Client: My target is a periplasmic divalent cation tolerance protein from Salinarimonadaceae: MDQPLFVYTTFPDVQTARRIAGLLVAEKLCACLNLLPGMHALYRHDGAVAEDTEVAAIVKTRAALADAVEARIRDAHPYDTPVFFRIDVTTADAATRAWLMAETGAT

My starting nanobody is: QVQLQESGGGSVQAGGSLKLSCAASGRGFSNYNFGWFRQAPGQDREFVATIDFNGDTKYADSVKGRFTISRDNAKNTGYLQMNSLKPEDTAVYYCAAFRRKSARTPDYSYYWGQGTQVTVSS

How does it sit?

Consultant: The structures and binding outcomes here are all computed, not measured. Numbering is sequential along each chain, with no antibody scheme. The binder's CDR3 lies along the target loop from His77 to Thr81, pairing backbone to backbone, and reaches target strand residues Tyr43, His45 and Asp52. CDR1 meets the target helix at Asp75 and Ala76, while CDR2 lies near target Pro12 and Asp13.

Client: In CDR3, Arg100 forms a salt bridge with target Asp52, hydrogen-bonds to Tyr43, rests on Tyr79 and pairs backbones with Asp80. If I introduce Arg100→Val, does binding go down?

Consultant: Yes, predicted binding drops sharply, and the variant cannot be placed reliably on the target. Valine presumably lacks the reach and charge those side-chain contacts need. Arg100 stays.

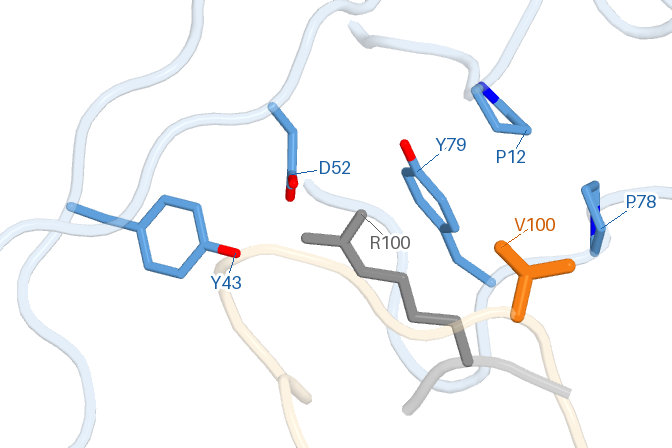
Arg100→Val near target Tyr43, Asp52 and Tyr79, with the old side chain gray, the new one orange and target residues blue. The close-ups each come from a single predicted structure, whose polar contacts are dashed; the description keeps to bonds found in a majority of the models.

Client: Phe53 in CDR2 lies against target Pro12 and Pro78. Will Phe53→Tyr let the binder engage more strongly?

Consultant: Yes, more strongly in the prediction. The ring still meets Pro78, and its added hydroxyl hydrogen-bonds to target Asp13, which probably explains the gain. This becomes the parent sequence, the one we build on and compare against.

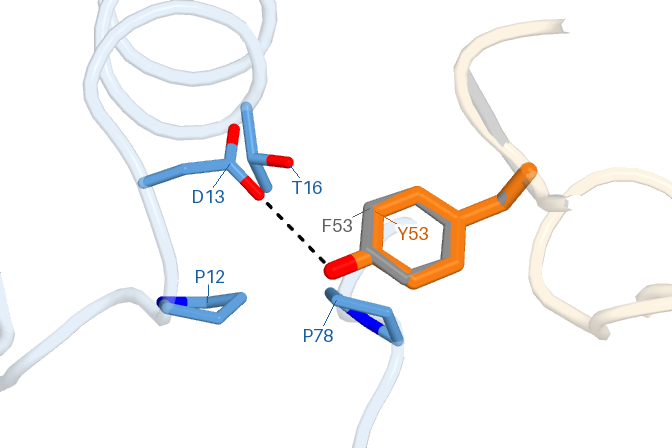
Phe53→Tyr beside target Pro12, Asp13 and Pro78.

Client: Arg104 in CDR3 now only grazes target Tyr43. Does the Arg104→Leu variant hold on as well as before?

Consultant: Yes, about as well, as modelled. Leucine finds target Val83, but that hydrophobic contact apparently adds little, so the mutation is not kept.

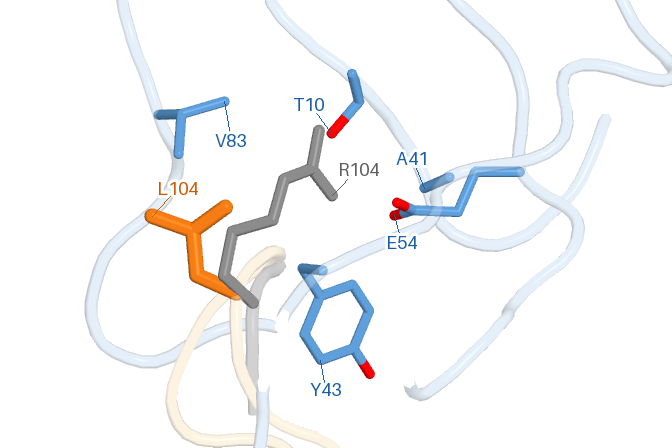
Arg104→Leu near target Tyr43 and Val83.

Client: Ala103 in CDR3 touches target Tyr79. If the Ala103→Ser variant were made, would it lose grip?

Consultant: No, its predicted grip stays about the same. Serine seems small enough to fit against Tyr79, though binder Arg99 loses its hydrogen bond to the target's His77 backbone. Alanine remains.

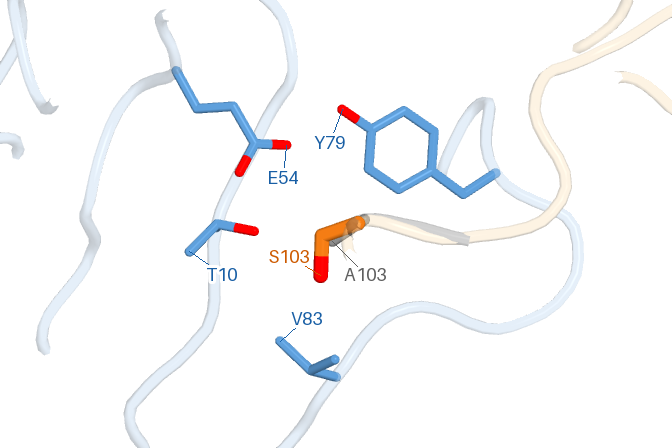
Ala103→Ser beside target Tyr79 and Val83.

Client: In CDR3, Pro106 nestles against target Tyr43 and His45, and Ser109 hydrogen-bonds to target Asp80. If I introduce Pro106→Phe and Ser109→Thr, does binding go down?

Consultant: Yes, it is predicted to drop. Threonine preserves the Asp80 bond, while phenylalanine leaves both target rings for Asp52. That lost packing is a plausible cause, but neither mutation is tried alone. Both are set aside.

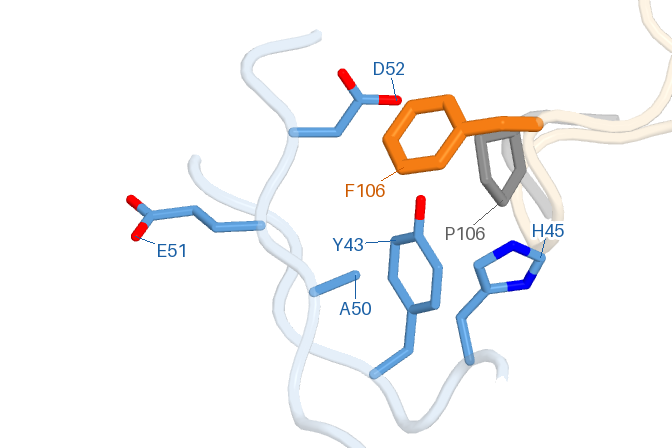
Pro106→Phe near target Tyr43, His45 and Asp52.

Client: Lys101 in CDR3 pairs its backbone with target Asp80 and Thr81. Will Lys101→His strengthen engagement?

Consultant: No, the modelled binding is weaker. The pairing survives, with an added bond to Thr81, and binder Arg104 gains contact with target Val83, so the contacts don't explain it. Perhaps lysine's positive charge suits the acidic surroundings. Lysine stays.

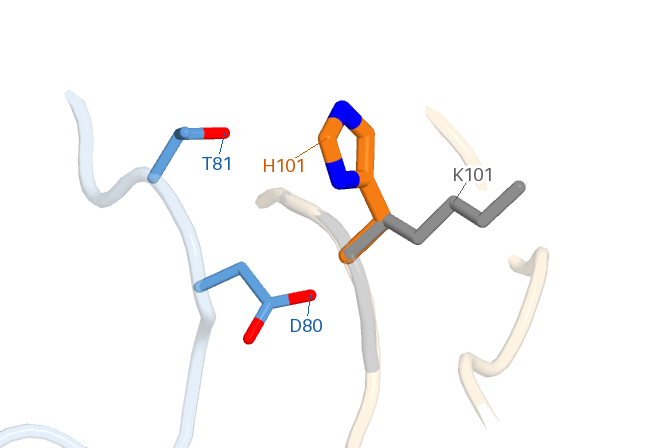
Lys101→His beside target Asp80 and Thr81.

Client: Asn31 in CDR1 hydrogen-bonds to the target's Asp75 backbone and touches Ala76 and His77. Does the Asn31→Val variant hold on as well?

Consultant: No, it is expected to hold on less well. Valine retains only the Ala76 contact. Binder Arg99 gains a bond to the target's Tyr79 backbone, but binder Lys101 loses its pairing with target Asp80. Valine's side chain cannot hydrogen-bond to the helix end, which likely matters. Asparagine stays.

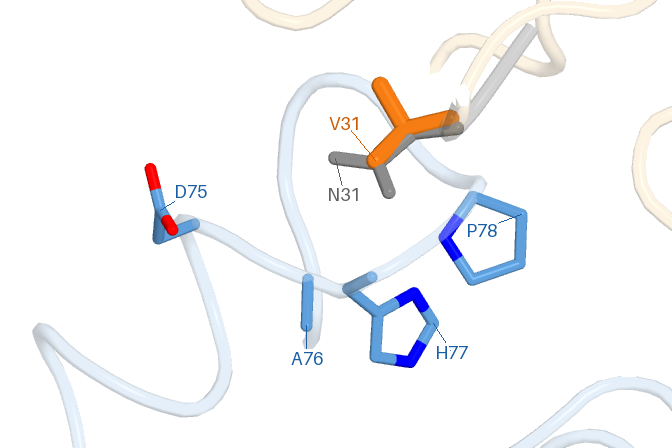
Asn31→Val near target Asp75, Ala76 and His77.

Client: Binder Tyr53 contacts target Asp13 and Pro78, while binder Arg100 holds Tyr43, Asp52, Tyr79 and Asp80. Would a variant with Tyr53→Asn and Arg100→Gln lose grip?

Consultant: Yes, its predicted grip would loosen greatly. Asn53 hardly reaches the target, although binder Asn54 gains a bond to target Thr16. Gln100 keeps Tyr79 and the backbone pairing but loses Tyr43 and Asp52. Losses at both sites may contribute, and neither mutation is kept.

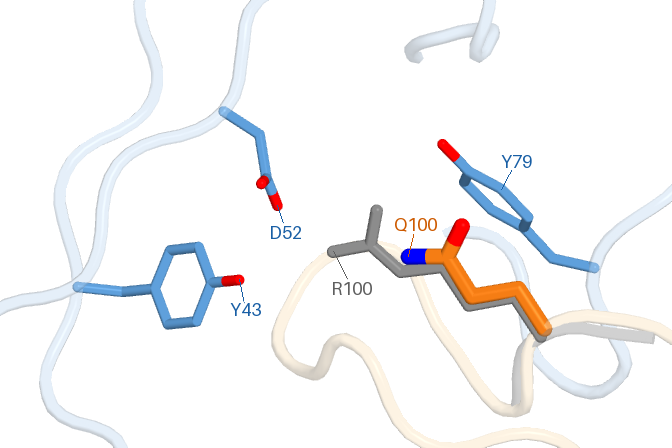
Arg100→Gln near target Tyr43, Asp52 and Tyr79.

Client: Binder Arg104 brushes target Tyr43, and binder Ser109 bonds to target Asp80. If I introduce Arg104→Phe and Ser109→Glu, does binding fall?

Consultant: No, computed binding holds roughly steady. Phenylalanine meets target Val83, and binder Ala103 and Asp107 gain hydrogen bonds to target Thr81 and His45, respectively. Glutamate puts negative charge beside Asp80, possibly cancelling those gains. The parent sequence stands.

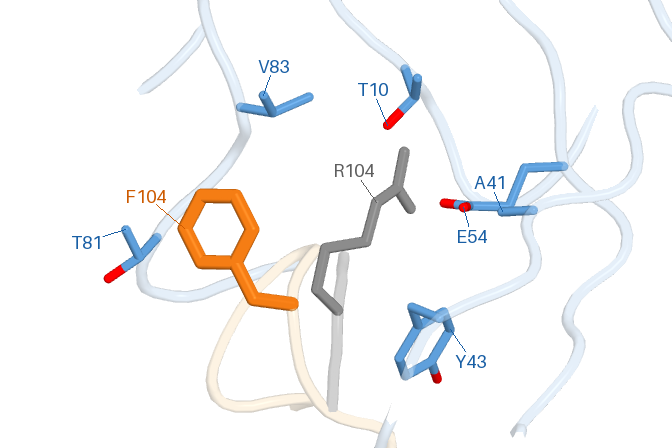
Arg104→Phe near target Tyr43, Thr81 and Val83.

Client: Tyr32 in CDR1 only skims target Asp80. Will Tyr32→Phe make the binder engage more strongly?

Consultant: No, about as strongly, by prediction. Phenylalanine has no lasting target contact, and binder Arg99 loses its bond to target His77. The hydroxyl seems dispensable, but removing it brings no gain, so tyrosine remains.

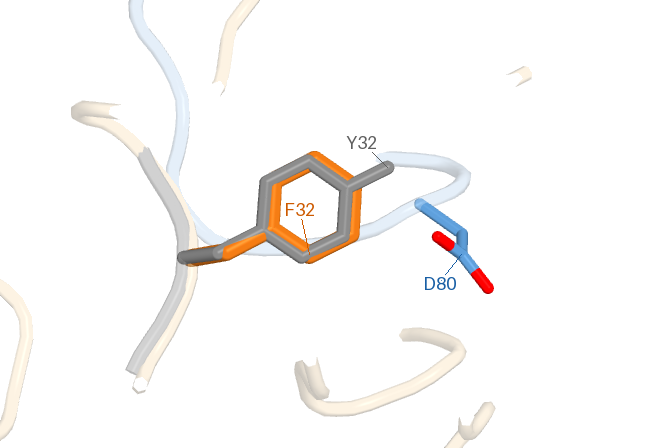
Tyr32→Phe near target Asp80.

Client: Take binder Pro106 again, against target Tyr43 and His45. Does the Pro106→Gln variant still hold on as well?

Consultant: Yes, about as well in the model. Glutamine keeps His45 but loses Tyr43. Binder Thr105 gains a bond to His45, perhaps compensating, while binder Asp107 approaches the like-charged target Asp46. Proline appears replaceable, but it stays.

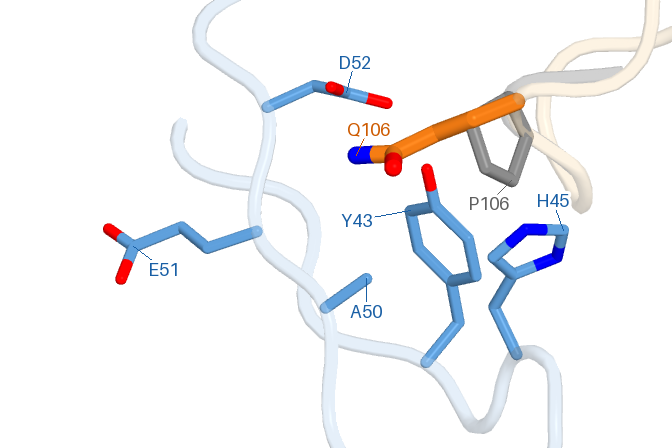
Pro106→Gln beside target Tyr43 and His45.

Client: Gly28 in CDR1 has no stable target contact, and binder Arg104 just grazes target Tyr43. Would a variant with Gly28→Arg and Arg104→Tyr lose grip?

Consultant: No, its grip is predicted to tighten. Arg28 lies against target Asp75 and forms a salt bridge with it, despite the positive target Arg72 nearby. Tyr104 rests on target Val83. Charge pairing, aromatic packing or both could be responsible. Both mutations enter the parent sequence.

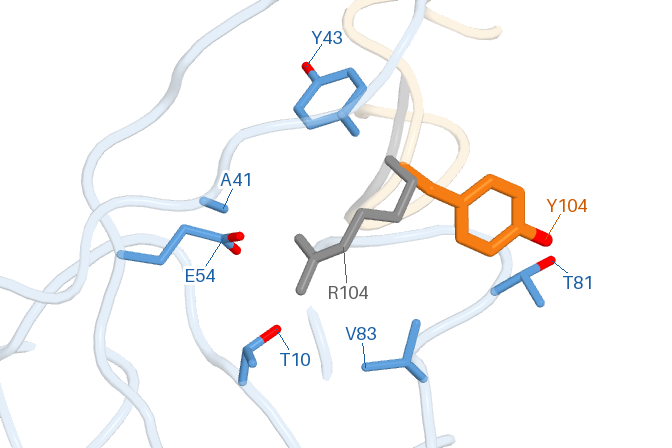
Arg104→Tyr near target Tyr43, Thr81 and Val83.

Client: Arg27 in CDR1 now scarcely reaches target Asp75, and Asp107 in CDR3 brushes target His45. If I introduce Arg27→Asn and Asp107→Pro, does binding go down?

Consultant: Yes, predicted binding falls steeply. Asn27 makes no lasting contact, and Pro107 leans on His45. Binder Arg99 loses its bond to target His77, and binder Ala103 leaves target Val83. Proline's rigid backbone may distort CDR3, though the pair leaves the cause uncertain. Neither is kept.

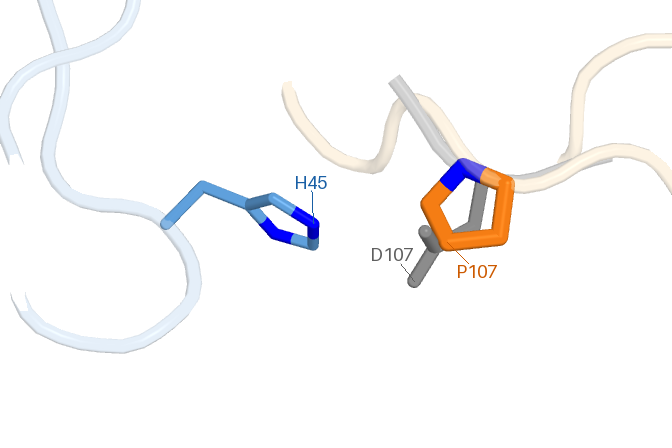
Asp107→Pro beside target His45.

Client: Binder Arg100 still holds target Tyr43, Asp52, Tyr79 and Asp80, and binder Ser109 bonds to Asp80. Will Arg100→Tyr with Ser109→Leu engage more strongly?

Consultant: No, less strongly, as computed. Tyrosine retains Tyr79 and the backbone pairing but gives up the Asp52 salt bridge and Tyr43 bond. Leucine touches Asp80 without hydrogen-bonding. Packing seems a poor substitute for these polar contacts, so the parent sequence stands.

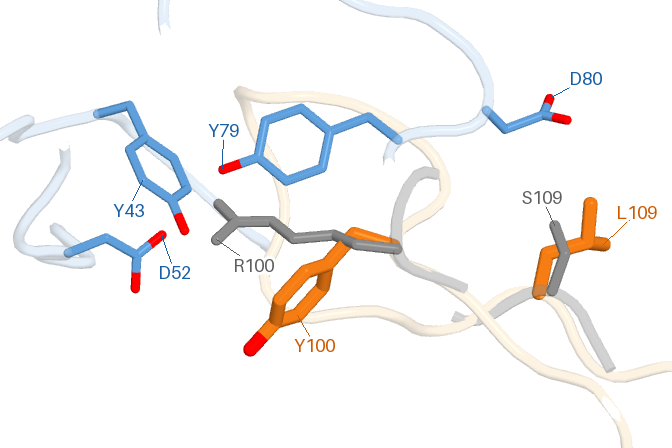
Arg100→Tyr and Ser109→Leu near target Tyr43, Asp52, Tyr79 and Asp80.

Client: Binder Lys101 pairs with target Asp80 and Thr81, and binder Pro106 sits on target Tyr43 and His45. Does a variant with Lys101→Phe and Pro106→Asp hold on as well?

Consultant: No, its predicted hold is weaker. Phenylalanine keeps the pairing and lies against Asp80. Aspartate keeps His45 but loses Tyr43 and sits near target Asp52. Binder Arg28, Asn31 and Ser102 also lose some packing. Both mutations make CDR3 less positive, which probably suits this acidic surface poorly. Neither carries forward.

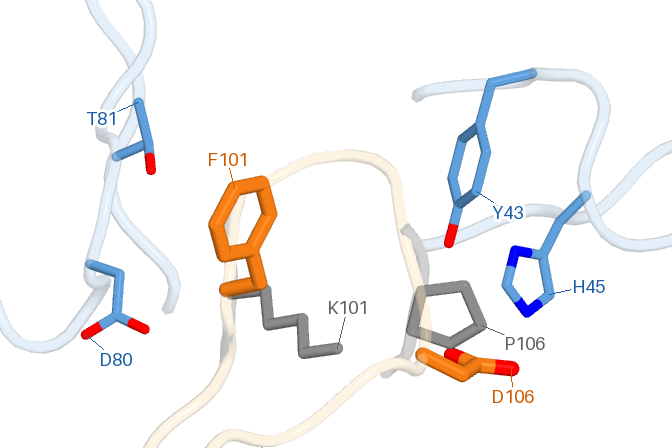
Lys101→Phe and Pro106→Asp near target Tyr43, His45, Asp80 and Thr81.

Client: Binder Arg27 makes only glancing contact with target Asp75. If the Arg27→Tyr variant were made, would it lose grip?

Consultant: No, its modelled grip is about the same. Tyrosine finds no stable contact, suggesting that this position contributes little directly in this parent sequence. Arginine remains.

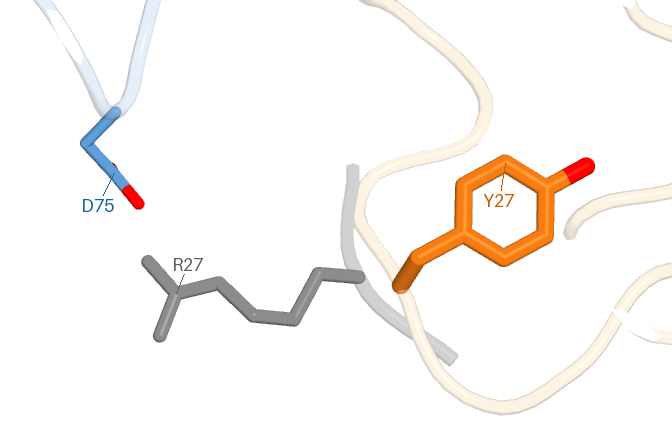
Arg27→Tyr near target Asp75.

Client: Arg99 in CDR3 bonds to the target's His77 backbone, lies along Pro78, Tyr79 and Asp80, and forms a salt bridge with Asp80. If I introduce Arg99→Ile, does binding go down?

Consultant: No, predicted binding goes up. Isoleucine keeps the packing without the polar bonds. Binder Arg28 switches its salt bridge from target Asp75 to Asp80 and gains a bond to the target's Arg74 backbone, while binder Ser109 loses its Asp80 bond. The compact side chain may make room for Arg28 to take over the polar role. The mutation is kept.

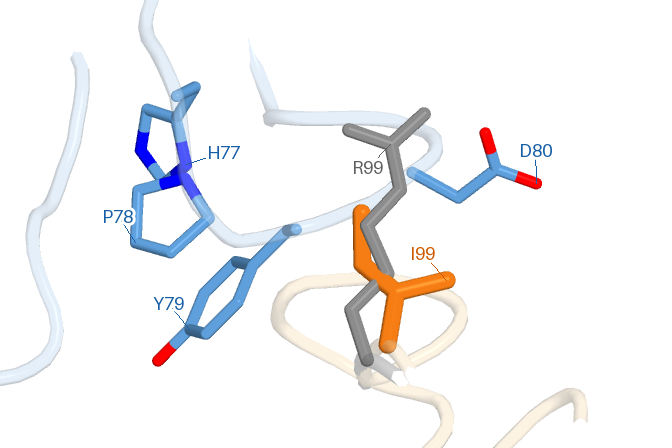
Arg99→Ile beside target His77, Pro78, Tyr79 and Asp80.

Client: Which design is best overall?

Consultant: The one combining Gly28→Arg, Phe53→Tyr, Arg99→Ile and Arg104→Tyr. It is predicted to bind far better than the start, with a confidently modelled interface. Its sequence is: QVQLQESGGGSVQAGGSLKLSCAASGRRFSNYNFGWFRQAPGQDREFVATIDYNGDTKYADSVKGRFTISRDNAKNTGYLQMNSLKPEDTAVYYCAAFIRKSAYTPDYSYYWGQGTQVTVSS

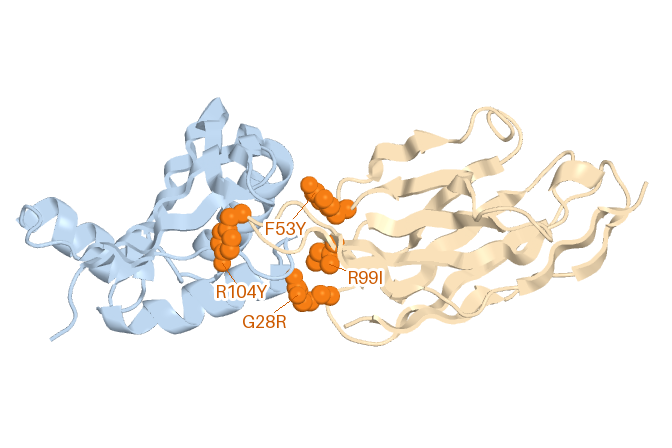
The final complex, with the target pale blue, the binder pale orange and side chains that differ from the start as orange spheres.

Client: What does this target want from a binder?

Consultant: The predictions favor a CDR3 that pairs backbones with target Asp80 and Thr81 and brings well-placed positive charge. On the binder, that means keeping Lys101 and Arg100, which reaches target Asp52 and Tyr43. Position 99 does better with isoleucine against the target loop, at least when Arg28 is there to meet target Asp80.

They also favor side chains that both pack and hydrogen-bond: Tyr53 toward target Asp13, and Asn31 at the target's helix end. Tyr104 covers target Tyr43 and Val83, though its benefit is never separated from Arg28's. Binder positions 27, 32 and 103 tolerate the single mutations tried, and 106 accepts glutamine, which preserves contact with target His45.

The predictions argue against replacing Arg100 or Lys101, or making position 31 nonpolar. Asparagine at 53, phenylalanine or aspartate at 106, and proline at 107 also look best avoided, although each appears only alongside another mutation.